# Mutating a nanobody against TrbA

The target is conjugal transfer protein TrbA from Megamonas, possibly a single domain of it.

Target sequence: MTIKYNICEKRHEKKMTQKQLAMRAGISTAMVSFIENDKRQPTFLVIASIAKALNVKLDELVEIKDNYHYFRQ

Starting nanobody, numbered sequentially along the chain: QVQLVESGGGLVQAGGSLRLSCAASGFSISSYRMHWYRQAPGKEREWVAAITPRRGYTHYADSVKGRFTISRDNAKNTVYLQMNSLKPEDTAVYYCNVAILISEDDTEDYWGQGTQVTVSA

The structures and the effects of every mutation are computed rather than measured.

## Round 1: R33E

With R33E present, the binder's hold on the target is predicted to loosen. In CDR1, Arg33 packs against the target's Cys8 and Glu36 and hydrogen bonds to the backbone of Glu36. The variant cannot be placed reliably, but a carboxylate beside Glu36 would plausibly be repelled. The starting design remains the incumbent.

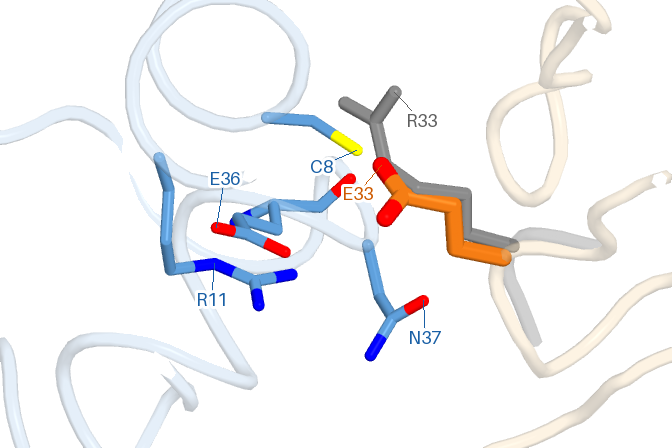
R33E laid onto the earlier pose near Cys8, Glu36 and Asn37, with the old side chain gray, the new one orange and target residues blue. In every panel, a dashed line is a polar contact in that particular model; some don't hold up in repeat predictions, and the text doesn't count them.

## Round 2: R33Q and Y57F

The takeaway for R33Q with Y57F is that predicted binding improves greatly. Gln33 hydrogen bonds to the target's Glu36 and keeps the backbone bond to Asn37. In CDR2, Phe57 gives up the tyrosine's hydrogen bond to target Thr2 but still lies against Lys4, while the binder's Trp47 and His59 now pack on target Cys8. A shorter, neutral residue at 33 may let this face settle better, though either mutation could be responsible. Both are carried forward.

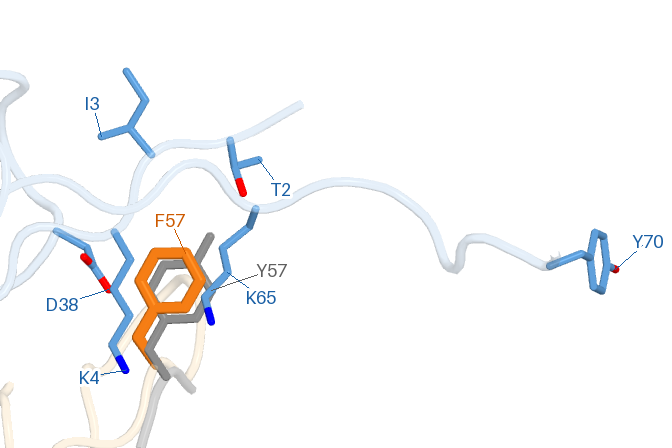
Y57F, with target residues including Thr2, Lys4 and Lys65.

## Round 3: L101P

L101P modifies CDR3, and predicted affinity falls. Leu101 rests on Ala30 and Phe34 of a target helix, whereas proline only grazes Ser33. The binder's Gln33 and Thr52 also lose their hydrogen bonds to target Glu36 and Asp38. This greasy patch probably needs leucine's reach, and proline may distort the loop as well. Leu101 stays.

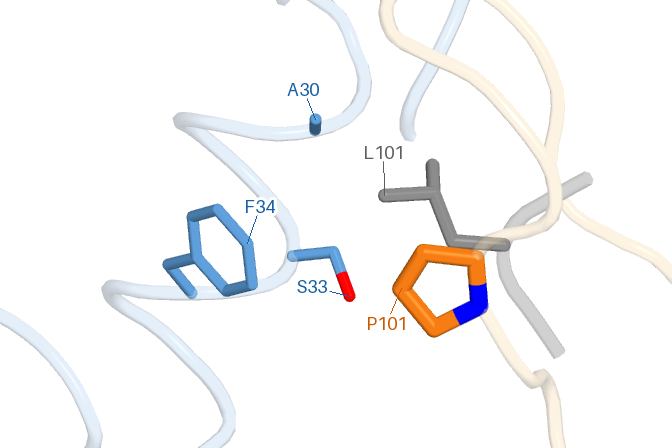
L101P beside the target's Ala30, Ser33 and Phe34.

## Round 4: P53Q and H59K

P53Q and H59K, applied to CDR2, yield a much looser binder in the prediction. In the incumbent, Pro53 packs on the target's Asn37, and His59 fits against Lys4, Cys8 and Glu9. No dependable pose emerges for the variant. Losing proline's rigidity could hurt, as could putting a lysine next to target Lys4. Neither mutation is kept.

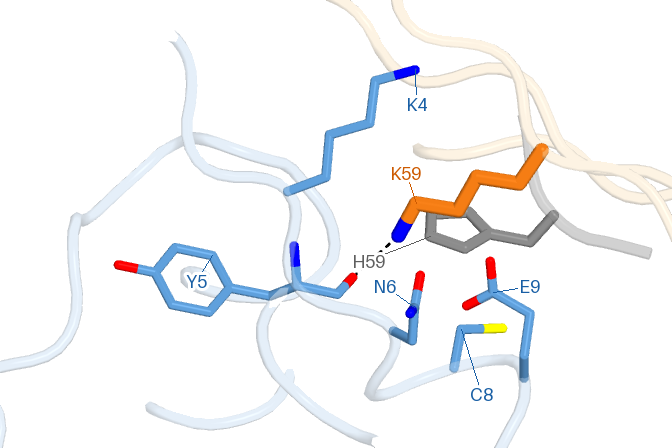
H59K among the target's Lys4, Cys8 and Glu9.

## Round 5: Y32N, P53L, R55G and T58G

With Y32N, P53L, R55G and T58G, the modelled grip slackens greatly. Leu53 still packs on target Asn37 and adds Lys39, and Gly58 keeps the backbone bond to Lys4. Asn32 loses what was only a marginal contact. The clearest loss is at binder position 55, where arginine bonds to the target's Ile3 backbone and Asp38, and glycine hardly reaches Asp38. Two new glycines and a missing proline may leave CDR2 too flexible. The incumbent stands.

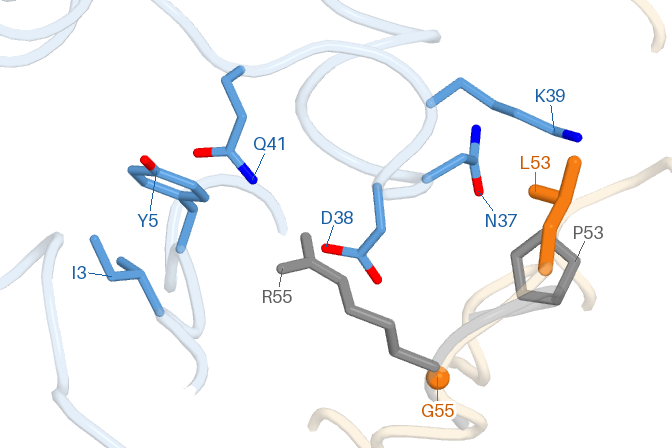
R55G and P53L near the target's Ile3, Asn37, Asp38 and Lys39.

## Round 6: R54S and F57Y

For R54S with F57Y, the upshot is that predicted binding deteriorates. Ser54 is too short to pack on target Asp38 as the arginine does. The restored Tyr57 recovers its hydrogen bond to target Thr2 and packs on Lys4 and Lys65. Together with round 2, this hints that the hydroxyl buys little, but position 57 changes with a partner both times. Both mutations are dropped.

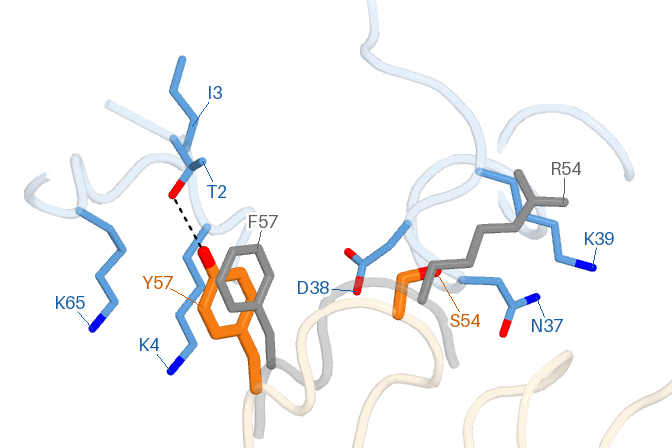
F57Y and R54S with the target's Thr2, Lys4, Asp38 and Lys65.

## Round 7: D105T

D105T alters CDR3, and computed affinity holds about steady. Aspartate and threonine both hydrogen bond to the target's Thr29 through their own backbone, which probably explains why the side chain and its charge matter so little. The incumbent keeps Asp105.

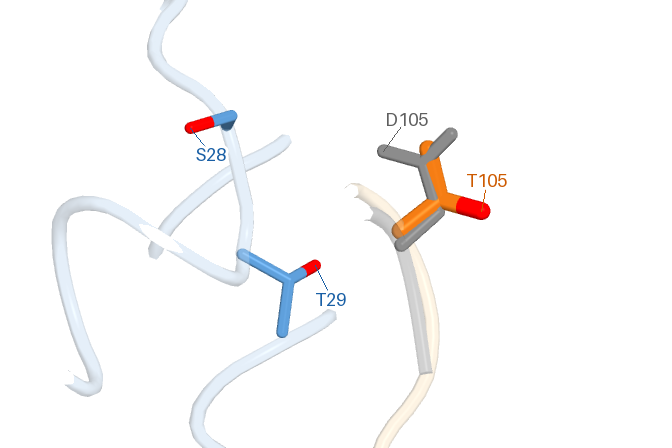
D105T next to the target's Ser28 and Thr29.

## Round 8: D106G

Applied to the incumbent, D106G gives a binder predicted to be looser. Asp106 in CDR3 forms a salt bridge with Lys19 on a target helix, while glycine merely brushes Thr29. Unlike its neighbor at 105, this aspartate seems to be needed for its charge, although glycine's flexibility could add to the cost. Asp106 is retained.

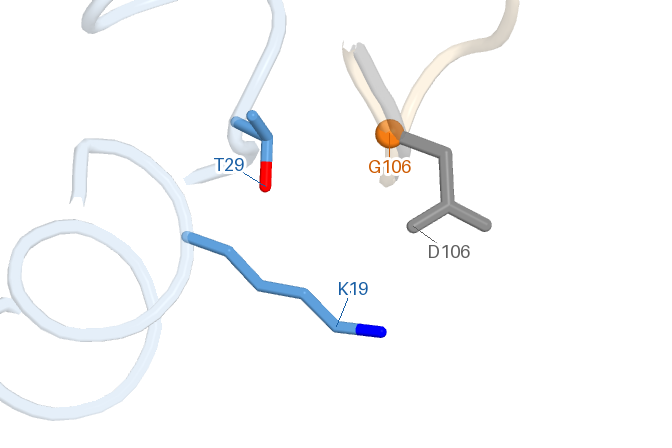
D106G with the target's Lys19 and Thr29.

## Round 9: P53L and E104K

With P53L and E104K present, the predicted hold loosens sharply. Pro53 normally sits on target Asn37, and Glu104 in CDR3 makes main-chain hydrogen bonds with Thr29 and Ala30. The variant has no convincing pose. Those two target residues begin a helix, an end that generally welcomes negative charge, so lysine may be a poor match. Pro53 is also missing for a third time in a much weaker design, though never alone. Neither mutation survives.

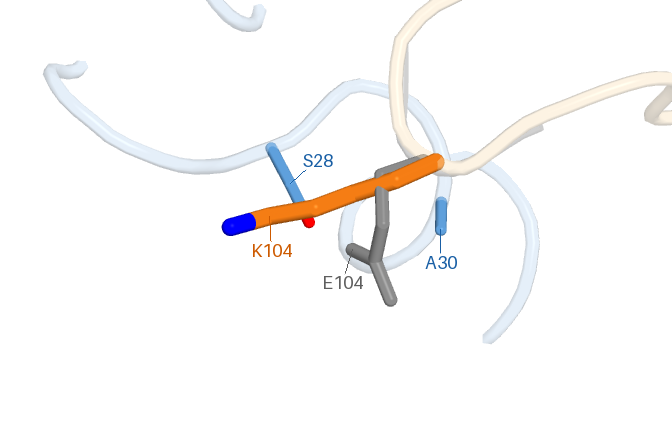
E104K near the target's Ser28 and Ala30.

## Round 10: T52Y

The verdict on T52Y is that predicted binding deteriorates badly. Thr52 in CDR2 hydrogen bonds to Asp38 in a target loop and packs against it. With tyrosine, the complex cannot be modelled with confidence. The likely reason is size: a long aromatic side chain cannot put its hydroxyl where threonine does, and may wedge the surfaces apart. Thr52 stays.

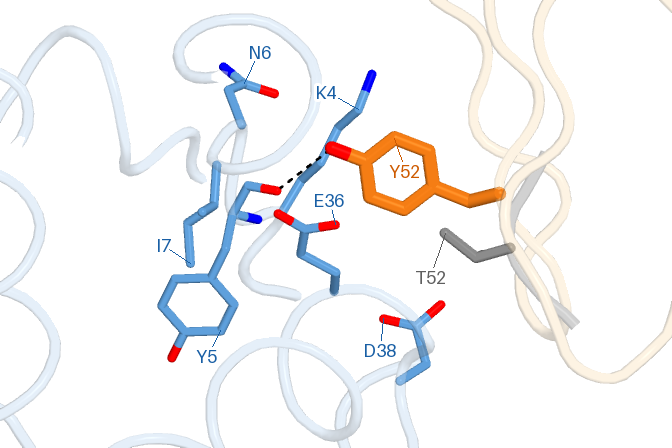
T52Y with target residues including Tyr5, Glu36 and Asp38.

## Round 11: S31E

S31E changes CDR1, and predicted affinity rises. Ser31 makes a backbone hydrogen bond to the target's Lys39, yet Glu31 only skims Asn37 and Lys39. Elsewhere, the binder's Arg55 gains a hydrogen bond to target Thr2. The contacts do not really explain the gain, though longer-range attraction to Lys39 is possible. This variant becomes the incumbent.

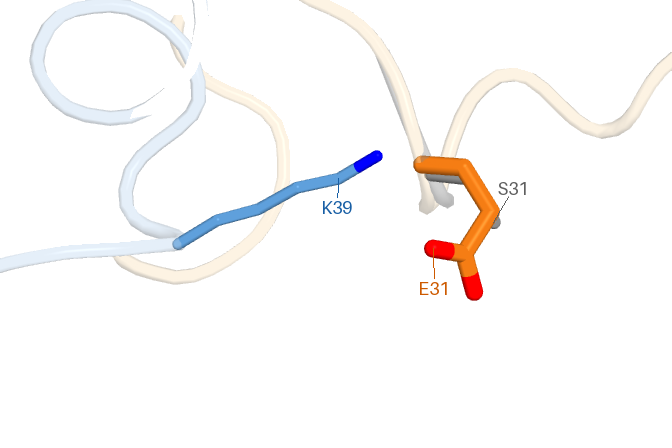
S31E beside the target's Lys39.

## Round 12: D105E

D105E yields a binder predicted to be roughly equivalent to the incumbent. Glu105 preserves the backbone bond to target Thr29, adds another hydrogen bond to it and packs on Ser28. The additions bring no clear benefit, perhaps because polar groups give up water to make them. As in round 7, the main chain seems to matter most, and Asp105 remains.

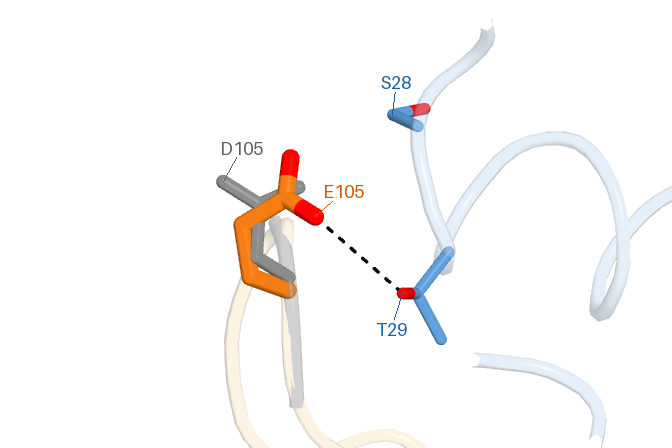
D105E against the target's Ser28 and Thr29.

## Round 13: Q33K and T52A

With Q33K and T52A in place, the hold is expected to weaken greatly. Lys33 still contacts target Cys8 and Asn37, but loses glutamine's hydrogen bond to Glu36 and forms no salt bridge in exchange. Ala52 has no hydroxyl to offer target Asp38. The binder's Trp47, Arg54 and Arg55 shed contacts too, suggesting that removing both polar links unsettles the surrounding interface. The pair is discarded.

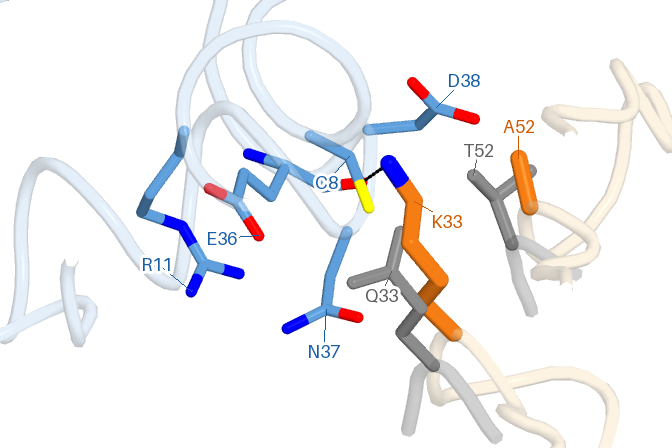
Q33K and T52A with the target's Cys8, Glu36, Asn37 and Asp38.

## Round 14: Y32K, H59L, E104P and D106N

The takeaway for Y32K, H59L, E104P and D106N is a steep decline in predicted binding. There is no reliable pose to inspect. Tyr32 has little contact to lose, but leucine replaces the His59 ring against target Lys4, Cys8 and Glu9. Proline lacks a backbone NH and could upset the bonding to target Thr29 and Ala30, and neutral Asn106 cannot form a salt bridge with Lys19. Any of these might contribute, and none is kept.

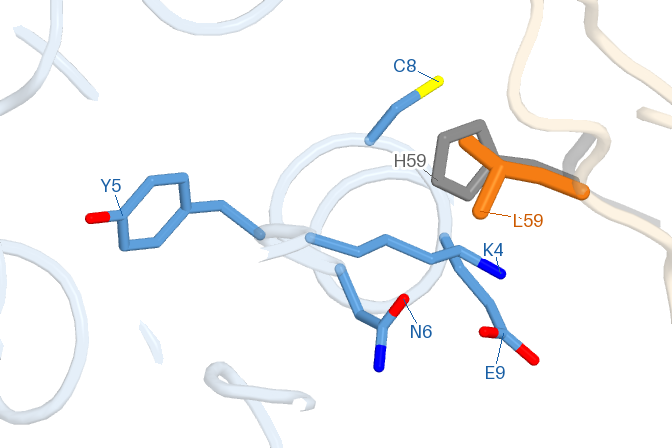
H59L near the target's Lys4, Cys8 and Glu9.

## Round 15: Q33P, T52H, L101T and T107K

Q33P, T52H, L101T and T107K alter all three CDRs, and computed affinity falls a long way. Again the pose is uncertain. Proline cannot reproduce Gln33's hydrogen bond to target Glu36, histidine may crowd Asp38, and threonine offers Phe34 less hydrophobic surface than Leu101 does. Thr107 only lightly touches target Gln18 and Thr29, so lysine's effect is harder to judge. The incumbent is unchanged.

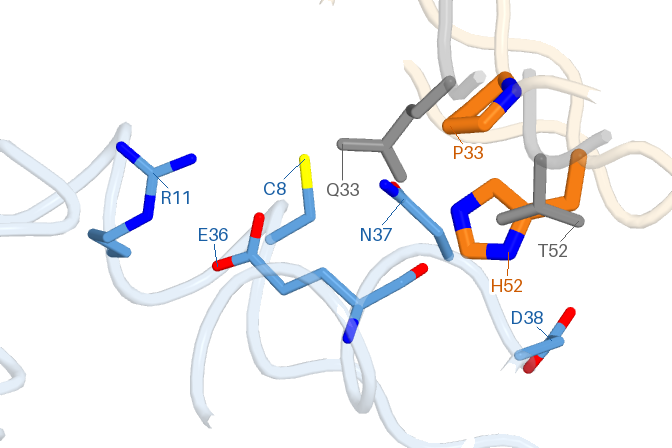
T52H and Q33P with the target's Cys8, Glu36, Asn37 and Asp38.

## Round 16: R55L

R55L, applied to CDR2, yields a tighter binder in the prediction. Arg55 hydrogen bonds to target Thr2 and the Ile3 backbone and forms a salt bridge with Asp38. Leu55 gives all that up, keeping just the backbone bond and packing at Asp38. The lost contacts cannot explain an improvement, but immobilizing and desolvating an arginine may cost more than its bonds repay. Leucine also supplies packing that the glycine of round 5 cannot. Leu55 joins the incumbent.

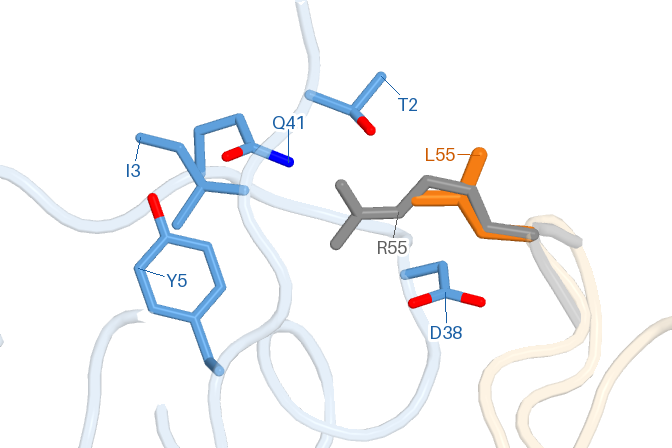
R55L with the target's Thr2, Ile3 and Asp38.

## Round 17: Y32L and E104Y

With Y32L and E104Y present, the predicted hold stays about the same. Leu32, like tyrosine, scarcely meets target Asn37. Tyr104 still packs on target Ser28 and keeps the main-chain bond to Ala30, though the one to Thr29 goes, as does the packing of binder Tyr37 on target His12. Unless the mutations offset each other, position 104 does not need a negative charge. Neither is adopted.

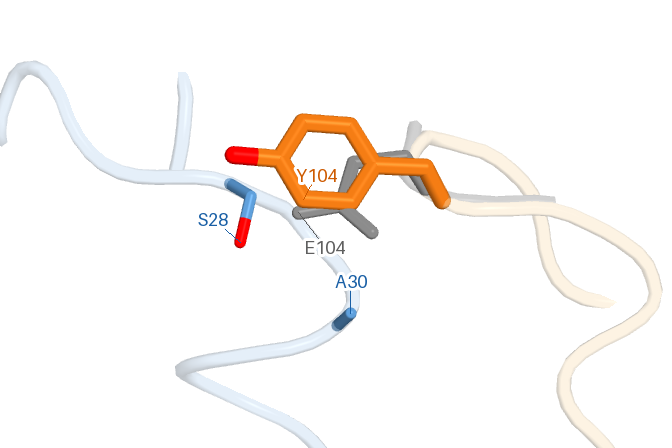
E104Y beside the target's Ser28 and Ala30.

## Round 18: T52N

For T52N, the result is that predicted binding holds roughly steady. Asn52 keeps the hydrogen bond to target Asp38 and packs against it, as Pro53 now does too. In exchange, Leu55 loses its packing there and Gln33 loses its bond to target Glu36. A second small polar residue thus seems to serve where tyrosine does not. The incumbent keeps Thr52.

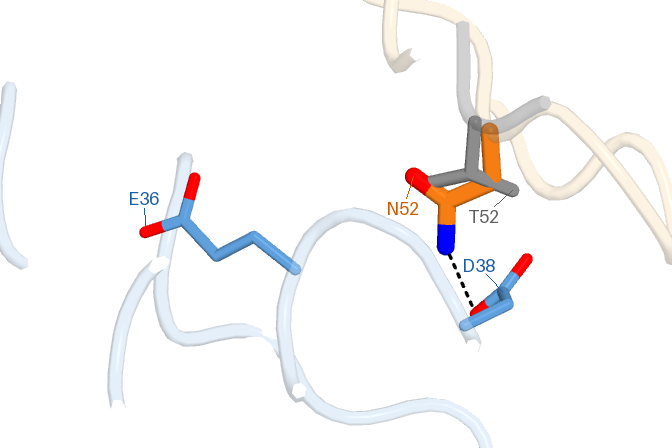
T52N with the target's Glu36 and Asp38.

## Round 19: T52N, R54G, D105E and T107N

T52N, R54G, D105E and T107N modify the binder together, and its predicted affinity rises. Asn52 hydrogen bonds to both target Asp38 and the Glu36 backbone, while Gly54 abandons arginine's contacts with Asp38. Glu105 adds packing on target Ser28, and Asn107 turns a glancing contact with Gln18 into a hydrogen bond. The binder's Gln33 shifts to the Glu36 backbone, and Leu55 reaches target Tyr70.

T52N and D105E each make little difference alone, so the gain may come from the other two or from the combination. All four are carried forward.

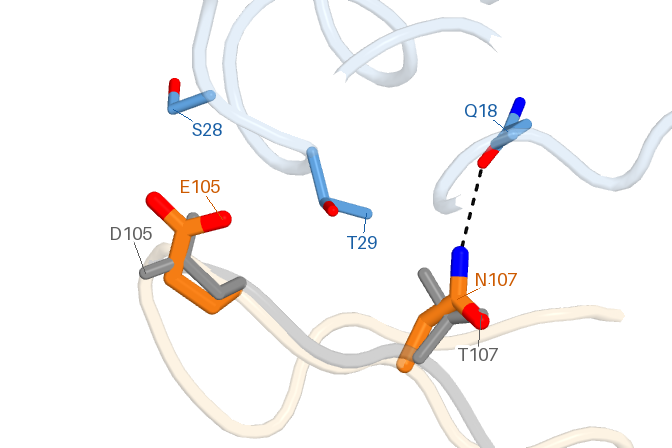
D105E and T107N with the target's Gln18, Ser28 and Thr29.

## The final design

The round 19 design is the best overall, with a confidently modelled interface and much stronger predicted binding than the start. It carries S31E, R33Q, T52N, R54G, R55L, Y57F, D105E and T107N.

Final sequence: QVQLVESGGGLVQAGGSLRLSCAASGFSISEYQMHWYRQAPGKEREWVAAINPGLGFTHYADSVKGRFTISRDNAKNTVYLQMNSLKPEDTAVYYCNVAILISEEDNEDYWGQGTQVTVSA

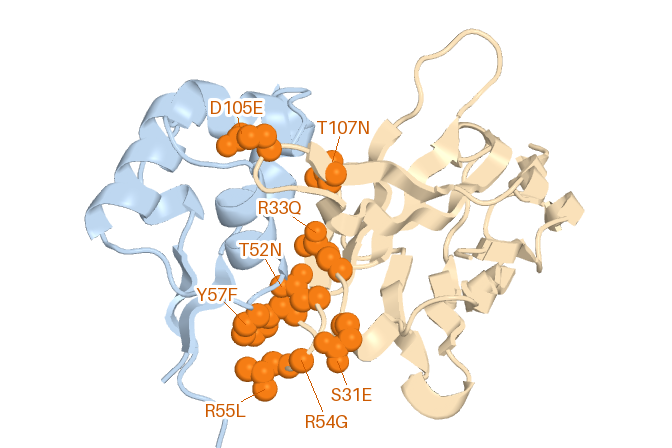
The whole final complex, with the target pale blue, the binder pale orange and side chains that differ from the start as orange spheres.

## What TrbA wants from a binder

Around the target's Glu36, Asn37 and Asp38, the predictions favor compact, neutral hydrogen bonders: glutamine at binder position 33, and threonine or asparagine at 52. Glutamate at 33 and tyrosine at 52 are each disfavored alone. Pro53 looks worth preserving, though it is only ever replaced alongside other mutations. Nearby, glutamate is preferred to serine at 31.

Toward the target's Thr2, Lys4 and Tyr70, the predictions favor hydrophobic packing, with leucine over arginine at binder position 55 and, less certainly, phenylalanine at 57. The binder's His59 and the framework residues Trp47 and Tyr37 cover the target helix bearing Cys8, Glu9 and His12, although the latter two binder positions go untested.

In CDR3, the predictions favor leucine at 101 against target Ala30 and Phe34, and an acidic residue at 106 facing Lys19. Positions 104 and 105 appear to work mainly through their backbone and tolerate some variety, while Asn107 may help by reaching target Gln18. Proline at 101 and glycine at 106 are best avoided, and designs with lysine or proline at 104 also fare poorly. Additional polar contacts do not by themselves ensure tighter predicted binding.